The target is a glutaredoxin-like protein from a sponge of the group Heteroscleromorpha, or possibly one domain of that protein. The binder is a nanobody.

Target sequence: MAARFLSSFSRQLPVLTFFTKQGGCSLCEEARTILDKYKDQFVYEEVCIDTSEGAKWYEAYKHDIPVLHINGRYLMKHRINEDKLLEALSSK

Starting nanobody: QVQLQESGGGLVQAGGSLRLSCAVSGIDVRDYYMYWYRQAPGKQRELVAIIGLTGVTNYADSAKGRFTISRDNTKNTVYLQMDNLKPEDTAVYYCNALENDLDYWGQGTQVTVSS

Backbone model:
């Protein structure tokens, strides 16, 4: 009952796109652990660049993974800077 | 060359519905974040809806629950279904494609909602 009223505190969540690859990416796993701490602050999507669905980003990002976009714009790569992430999540 | 062409705007009574289309050529809509923005006279352009690379969607608060962004990859077209329209929705609506700082805009389509 009261919980649904708290959900009406509307706040537009940004779309966070996480570019990763399958297998053998310890930086990607580190990044996922950090992102999970803030999972209620964004809409998550994941693009694996070594799959058919993600292949078009392979040449651009193969040396940069993991790569993070917020609302379609590049934010950071490799390791997550949590201060930068929180700043991006708090601005719309 | 990349072109985004919006259509489907017009005059509609409050409470009515419109479906906007953005026909895209020169790029594949699957490779781009696709947006709808709108701009009312004298106001700043504001985000209405986004559809991400994997098809996840999000909406501005003013649109949530009334508007639905979608895309048809076979037609290379993005849509904005607008239901329960209000006079405050009167604006020029723009389609936008963004990837890796490549930023393409349509010319816009006018939506006018009369009370």
């Amino acid at each position: 009952m009261a919980a649904r009223f708290l959900s009406s505190f509307s706040r537009q969540l940004p779309v966070l796109t996480f570019f990763t690859k399958q297998g053998g990416c310890s930086l990607c796993e580190e990044a996922r652990t950090i992102l999970d701490k803030y999972k209620d602050q964004f809409v998550y999507e994941e693009v694996c660049i070594d799959t058919s669905e993600g292949a078009k980003w392979y040449e651009a990002y193969k040396h940069d993974i993991p790569v993070l976009h917020i609302n379609g714009r590049y934010l950071m790569k490799h390791r997550i800077n949590e201060d930068k992430l929180l700043e991006a999540l708090s601005s719309k | 060359q990349v072109q985004l062409q919006e259509s489907g705007g017009g005059l509609v009574q409050a409470g009515g519905s419109l479906r906007l289309s953005c026909a895209v050529s020169g790029i594949d809509v699957r490779d781009y974040y696709m947006y709808w923005y709108r701009q009312a006279p004298g106001k700043q352009r504001e985000l209405v809806a986004i559809i991400g690379l994997t098809g996840v969607t999000n909406y501005a608060d003013s649109a949530k629950g009334r508007f639905t962004i979608s895309r048809d990859n076979t037609k290379n077209t993005v849509y904005l279904q607008m239901d329960n329209l209000k006079p405050e929705d009167t604006a020029v609506y723009y389609c936008n494609a963004l990837e890796n700082d490549l930023d393409y805009w349509g010319q816009g389509t006018q939506v006018t909602v009369s009370s």

The site spans several target strands, which carry L13, V15, T17, F19, V43, E45, V47 and H69. Beside them lie a helical stretch with K56, W57 and Y61, and a loop at N71 and G72 that leads into R73 and Y74. Both chains are numbered sequentially, with no antibody numbering scheme.

All the structures and binding outcomes here come from computation, and none has been measured. Each mutant is compared with the parent, the best design up to that point. Changes are always in the nanobody, and target residues are identified as such.

## Mutant 1: D31I

D31, in CDR1, rests against target K56 and forms a salt bridge with it. With isoleucine there, the predicted effect is neutral, and the parent stays. I31 still leans on the lysine, which suggests that nonpolar contact can stand in for the charge pair.

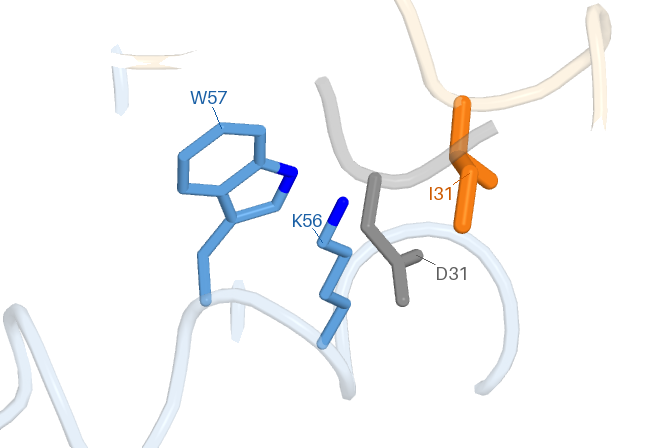
D31I, with the old side chain in gray, the new one in orange, and target K56 and W57 in blue. Only one of the repeated predictions is pictured each time, with dashes for its possible hydrogen bonds; only those that persist from model to model count as bonds in the text.

## Mutant 2: L53F

In CDR2, L53 nestles against target F19 and W57, while its backbone hydrogen-bonds to target E45. Phenylalanine is predicted to diminish binding. The mutant cannot be placed reliably on the target, so crowding by the larger ring is only a guess.

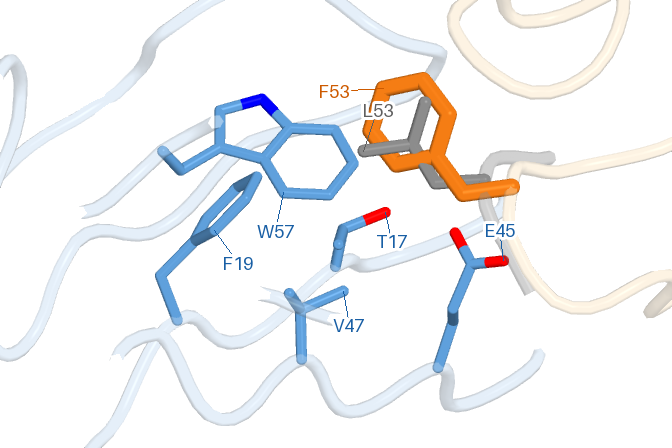
L53F beside target F19, E45 and W57.

## Mutant 3: L53P

Proline replaces the same leucine, which supplies both aromatic packing and a backbone hydrogen bond. The change is computed to be strongly unfavorable. No dependable complex emerges, but proline lacks an amide hydrogen and restricts the backbone, so it may disrupt both roles.

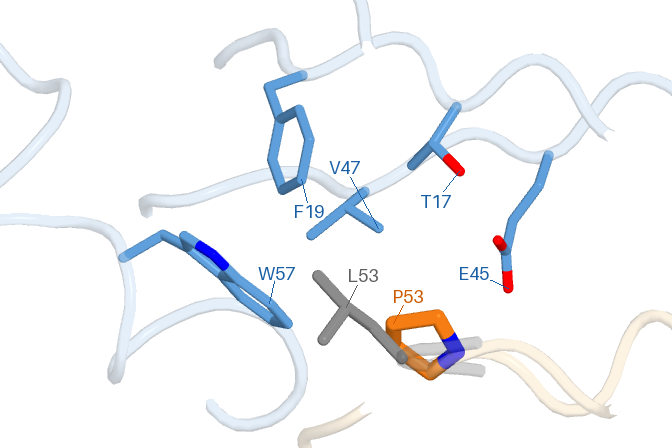
L53P with target F19, E45, V47 and W57.

## Mutant 4: L98I

L98, in CDR3, lies against target G72 and R73. Its isomer isoleucine leaves predicted binding about the same and is not kept. I98 touches the same residues, so the position of the branch seems to matter little.

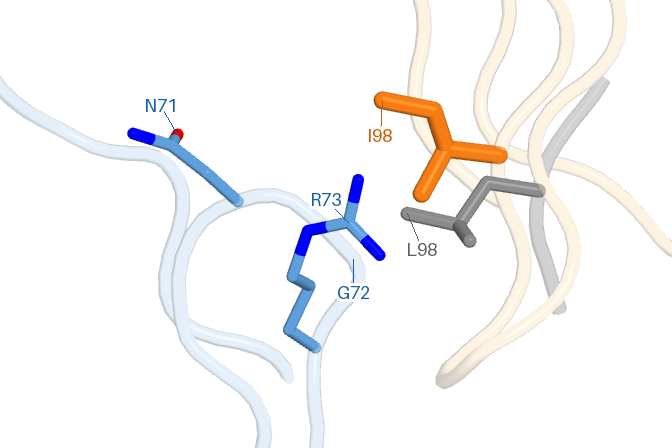
L98I next to target N71, G72 and R73.

## Mutant 5: Y33R

Y33, in CDR1, hydrogen-bonds to target T17 and H69 and sits against target T17 and G72. The arginine mutant is expected to be a much weaker binder. Its placement is uncertain, though a long, charged side chain may be hard to accommodate where a neutral ring fits.

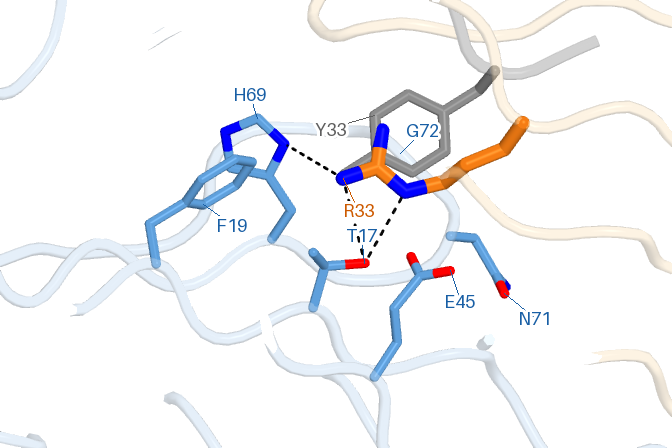
Y33R among target T17, H69 and G72.

## Mutant 6: Y33S, I50F and N58M

Y33, the partner of target T17 and H69, changes along with two CDR2 residues. I50 touches target V15, while N58 meets target V43 and hydrogen-bonds to the backbone of target L13. The predicted effect is strongly negative. With simultaneous changes and no trustworthy structure, the loss cannot be assigned to any one of them.

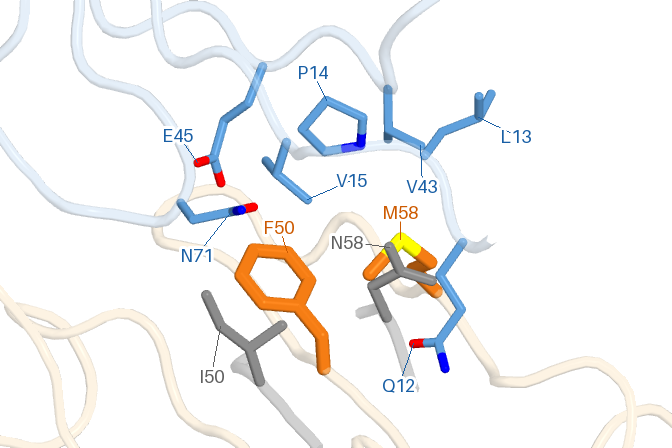
N58M and I50F near target L13, V15 and V43.

## Mutant 7: D31F

Phenylalanine replaces D31, the salt-bridge partner of target K56. This is predicted to boost binding, and the mutant becomes the parent. F31 lies against both K56 and W57 of the target. Isoleucine contacts only the lysine and is neutral, so reaching the tryptophan is the likely advantage.

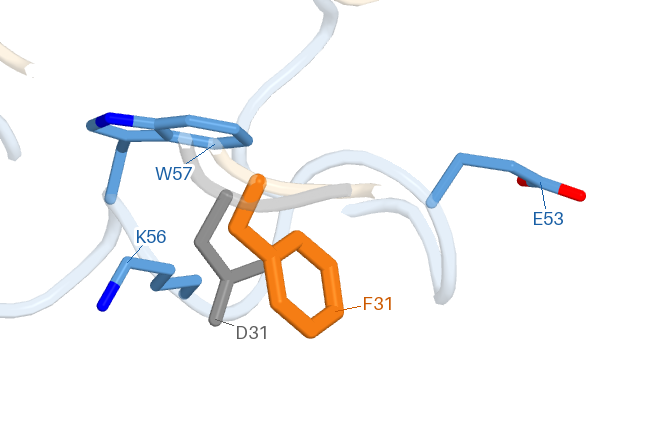
D31F alongside target E53, K56 and W57.

## Mutant 8: Y33T

Threonine takes the place of Y33, whose hydroxyl bonds to target T17 and H69. The mutant is superior by the score and is carried forward. T33 only grazes target N71 and G72, but the nanobody's N100 gains a hydrogen bond to the backbone of target Y74. Local contacts do not explain the gain; perhaps the smaller residue lets CDR3 settle differently.

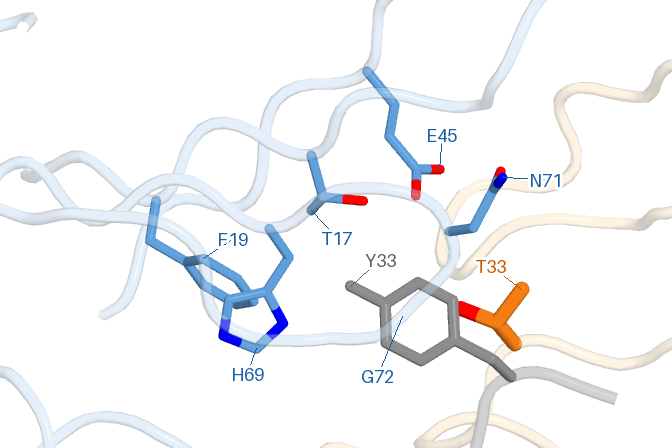
Y33T with target T17, H69, N71 and G72.

## Mutant 9: T33Y, N58D and L102D

In the parent, T33 skims target N71 and G72. N58 touches target L13 and V43 and bonds to that leucine's backbone, while L102 has no lasting target contact. Together the changes are computed to be favorable, and all three enter the parent.

Y33 recovers its hydrogen bonds to target T17 and H69. D58 keeps the backbone bond and lies against target Q12 and V43, and D102 still finds no steady partner. Elsewhere, E99 gains a salt bridge with target K56, and L98 loses touch with target R73. No single change can be credited.

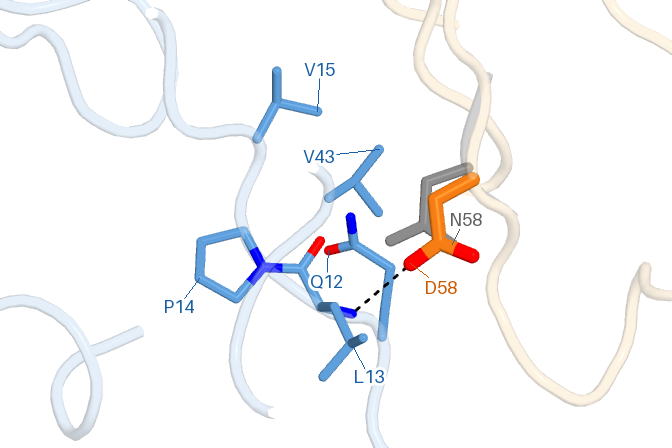
N58D beside target Q12, L13 and V43.

## Mutant 10: Y33Q

The restored Y33, bonded to target T17 and H69, becomes glutamine. The predicted effect is negative. Q33 hydrogen-bonds to target T17 and E45 and touches target V15, N71 and G72, while L98 shifts from target G72 to R73. Losing the ring and the histidine bond may cost something in this parent, but threonine does well without either in mutant 8, so that explanation is incomplete.

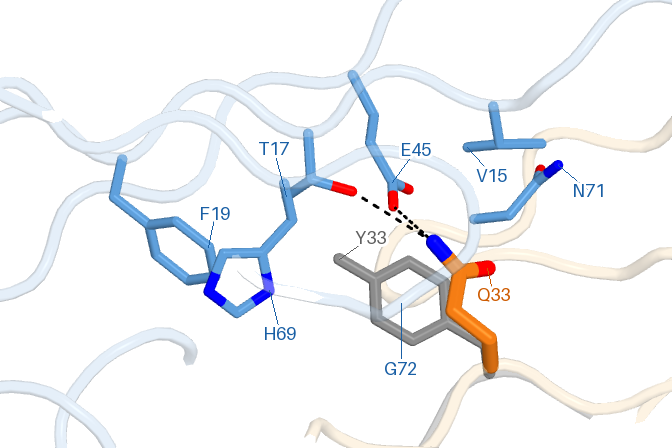
Y33Q among target V15, T17, E45 and H69.

## Mutant 11: D58T, L98S and N100T

D58 contacts target Q12, L13 and V43, and L98 covers target G72. N100 hydrogen-bonds to target Y61 and the backbone of target Y74, and through its own backbone to target G72 and R73. This combination is inferior by the score.

T58 retains the bond to the backbone of target L13, but S98 has no steady contact and T100 only brushes the surface. D103 also loses a salt bridge with target R73, although the F31 backbone gains a bond to target K56. The loosened CDR3 is a plausible cause, but the changes are not tested separately.

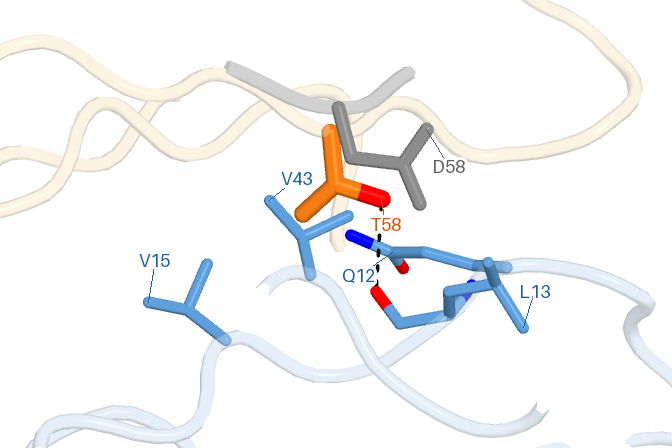
D58T near target Q12, L13, V15 and V43.

## Mutant 12: D58E

D58 sits against target Q12 and V43 and bonds to the backbone of target L13. Lengthening it to glutamate is predicted to boost binding, and this mutant becomes the parent. E58 preserves those contacts and adds packing against target L13. The charge is unchanged, so the extra methylene probably improves the fit.

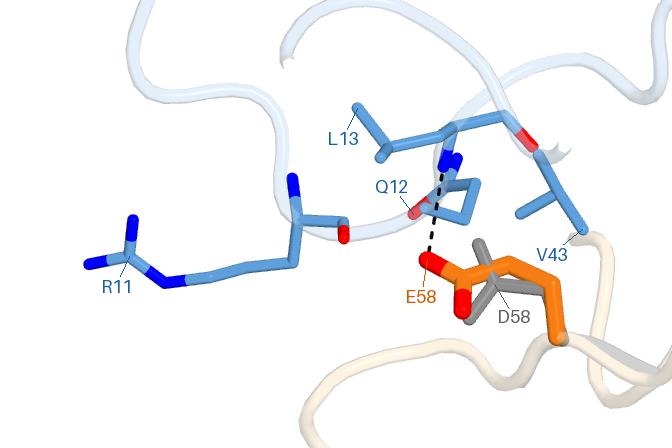
D58E with target R11, Q12, L13 and V43.

## Mutant 13: T54S

T54, in CDR2, presses against target E45 and hydrogen-bonds to it through both backbone and side chain. Serine is computed to make little difference, so threonine stays. S54 reproduces these contacts, suggesting that the methyl group is dispensable.

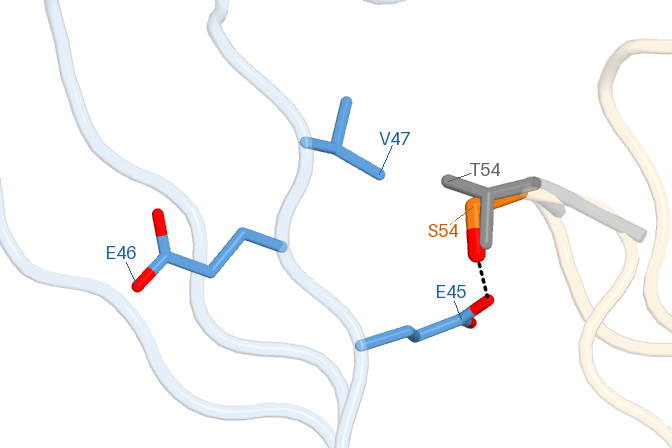
T54S beside target E45, E46 and V47.

## Mutant 14: L98N

L98, resting on target G72, becomes the similarly sized but polar asparagine. A weaker binder is expected. N98 makes only glancing contact with target N71 and G72, and the salt bridge to target R73 passes from the nanobody's D103 to D101. Given that isoleucine is tolerated, a nonpolar side chain seems better at covering the glycine.

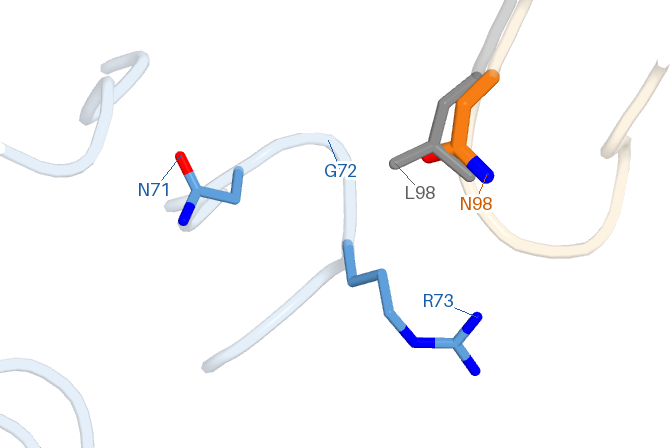
L98N next to target N71, G72 and R73.

## Mutant 15: N100I

N100 ties CDR3 to target Y61, G72, R73 and Y74 through hydrogen bonds. Isoleucine is predicted to diminish binding sharply. I100 scarcely reaches target W57 and Y61, and E99 stops packing against that tryptophan. A hydrocarbon side chain cannot make asparagine's bonds, and the loss of the backbone bonds as well suggests that the loop shifts.

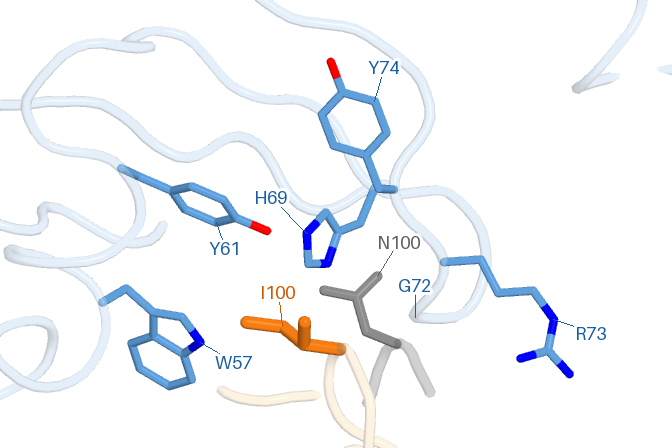
N100I among target W57, Y61, G72, R73 and Y74.

## Mutant 16: N100F

The same hydrogen-bonding asparagine, next to target Y61, now becomes phenylalanine. The result is far inferior by the score. F100 does pack against target W57 and Y61, but the hydrogen bonds at this position vanish, as does the E99 salt bridge to target K56. Aromatic contact apparently cannot repay the loss of this polar network.

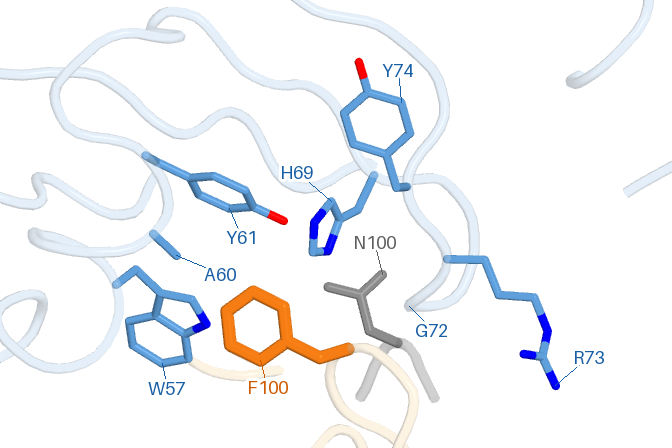
N100F with target W57, Y61 and Y74.

## Mutant 17: L53F

In the current parent, L53 fits against target F19, V47 and W57, with its backbone bonded to target E45. Phenylalanine in this setting is computed to be highly unfavorable. F53 keeps those contacts and adds packing against target T17 and E45. However, Y33 loses its packing against target T17 and its bond to target H69, turning to target V15 and E45. The ring probably crowds its neighbor, so more contact need not mean a better fit.

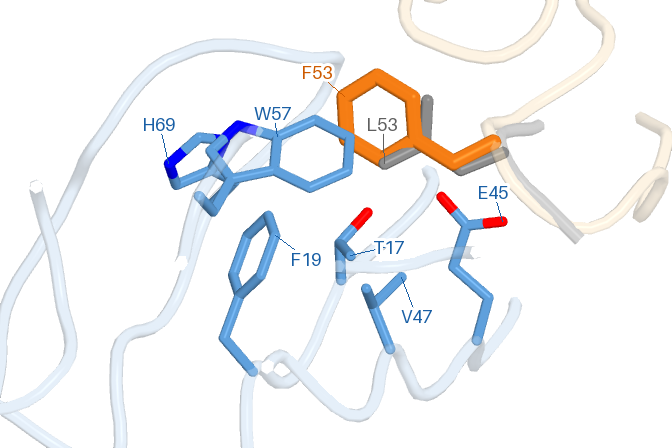
L53F amid target T17, F19, V47, W57 and H69.

## Mutant 18: E99Q

E99 forms a salt bridge with target K56, and it both hydrogen-bonds to and leans on target W57. For the uncharged glutamine, the predicted effect is negative. Q99 only skims target W57, H69 and G72, and N100 loses its bond to target Y61. Since the shape hardly changes, the charge probably helps hold the loop in place.

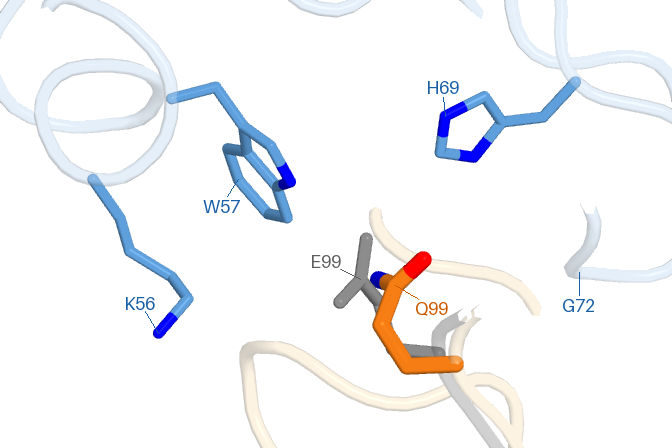
E99Q near target K56, W57, H69 and G72.

## Mutant 19: E99K

Lysine reverses the charge of E99, the partner of target K56 and W57. This mutant is expected to bind far more weakly. K99 lies against the tryptophan without the salt bridge or hydrogen bond, and F31 loses its own contact with that ring. Repulsion from target K56 would explain why reversing the charge costs more than removing it.

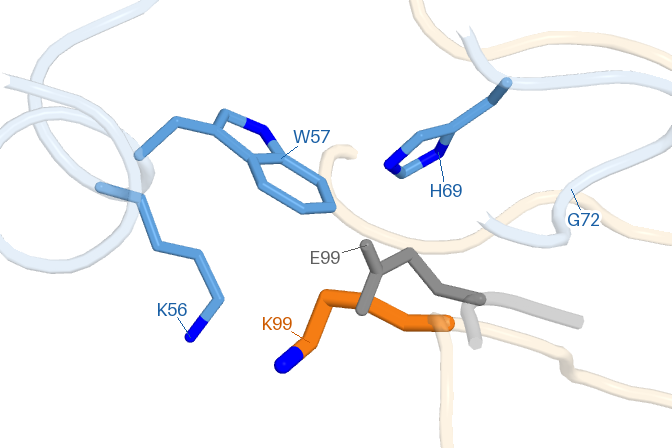
E99K beside target K56 and W57.

## The resulting design

The best design is mutant 12, which differs from the start by D31F, N58E and L102D. It is predicted to bind far better than the starting nanobody, and its interface is modelled with confidence.

Final nanobody: QVQLQESGGGLVQAGGSLRLSCAVSGIDVRFYYMYWYRQAPGKQRELVAIIGLTGVTEYADSAKGRFTISRDNTKNTVYLQMDNLKPEDTAVYYCNALENDDDYWGQGTQVTVSS

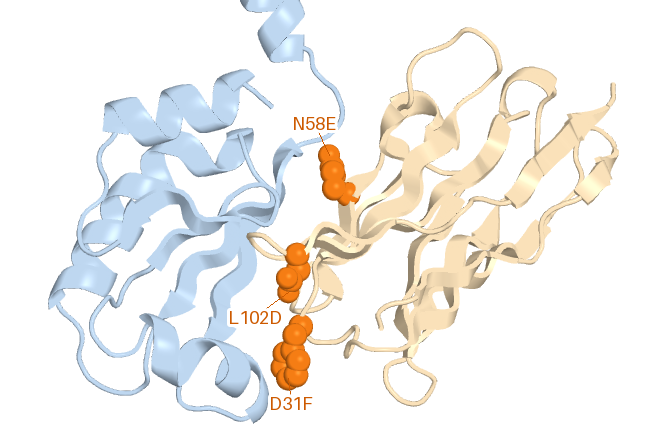
The final complex, with the target in pale blue, the nanobody in pale orange, and side chains that differ from the start as orange spheres.

## What this target wants

In CDR1, the predictions favor an aromatic residue at 31 that spans target K56 and W57. Position 33 is less clear-cut. Tyrosine bonds to target T17 and H69 and outperforms glutamine and arginine, yet threonine surpasses it in one parent.

In CDR2, they favor leucine at 53 against target F19, V47 and W57, where phenylalanine and proline are best avoided. Either threonine or serine at 54 supplies a hydroxyl for target E45, and glutamate at 58 fits against target Q12, L13 and V43.

In CDR3, they favor a branched nonpolar residue at 98 over target G72, a negative charge at 99 facing target K56, and asparagine at 100 for hydrogen bonds to target Y61 and the stretch from G72 to Y74. The contribution of D102 alone is unknown. The changes to avoid here are making 98 polar, removing or reversing the charge at 99, and trading the hydrogen bonds at 100 for hydrophobic bulk.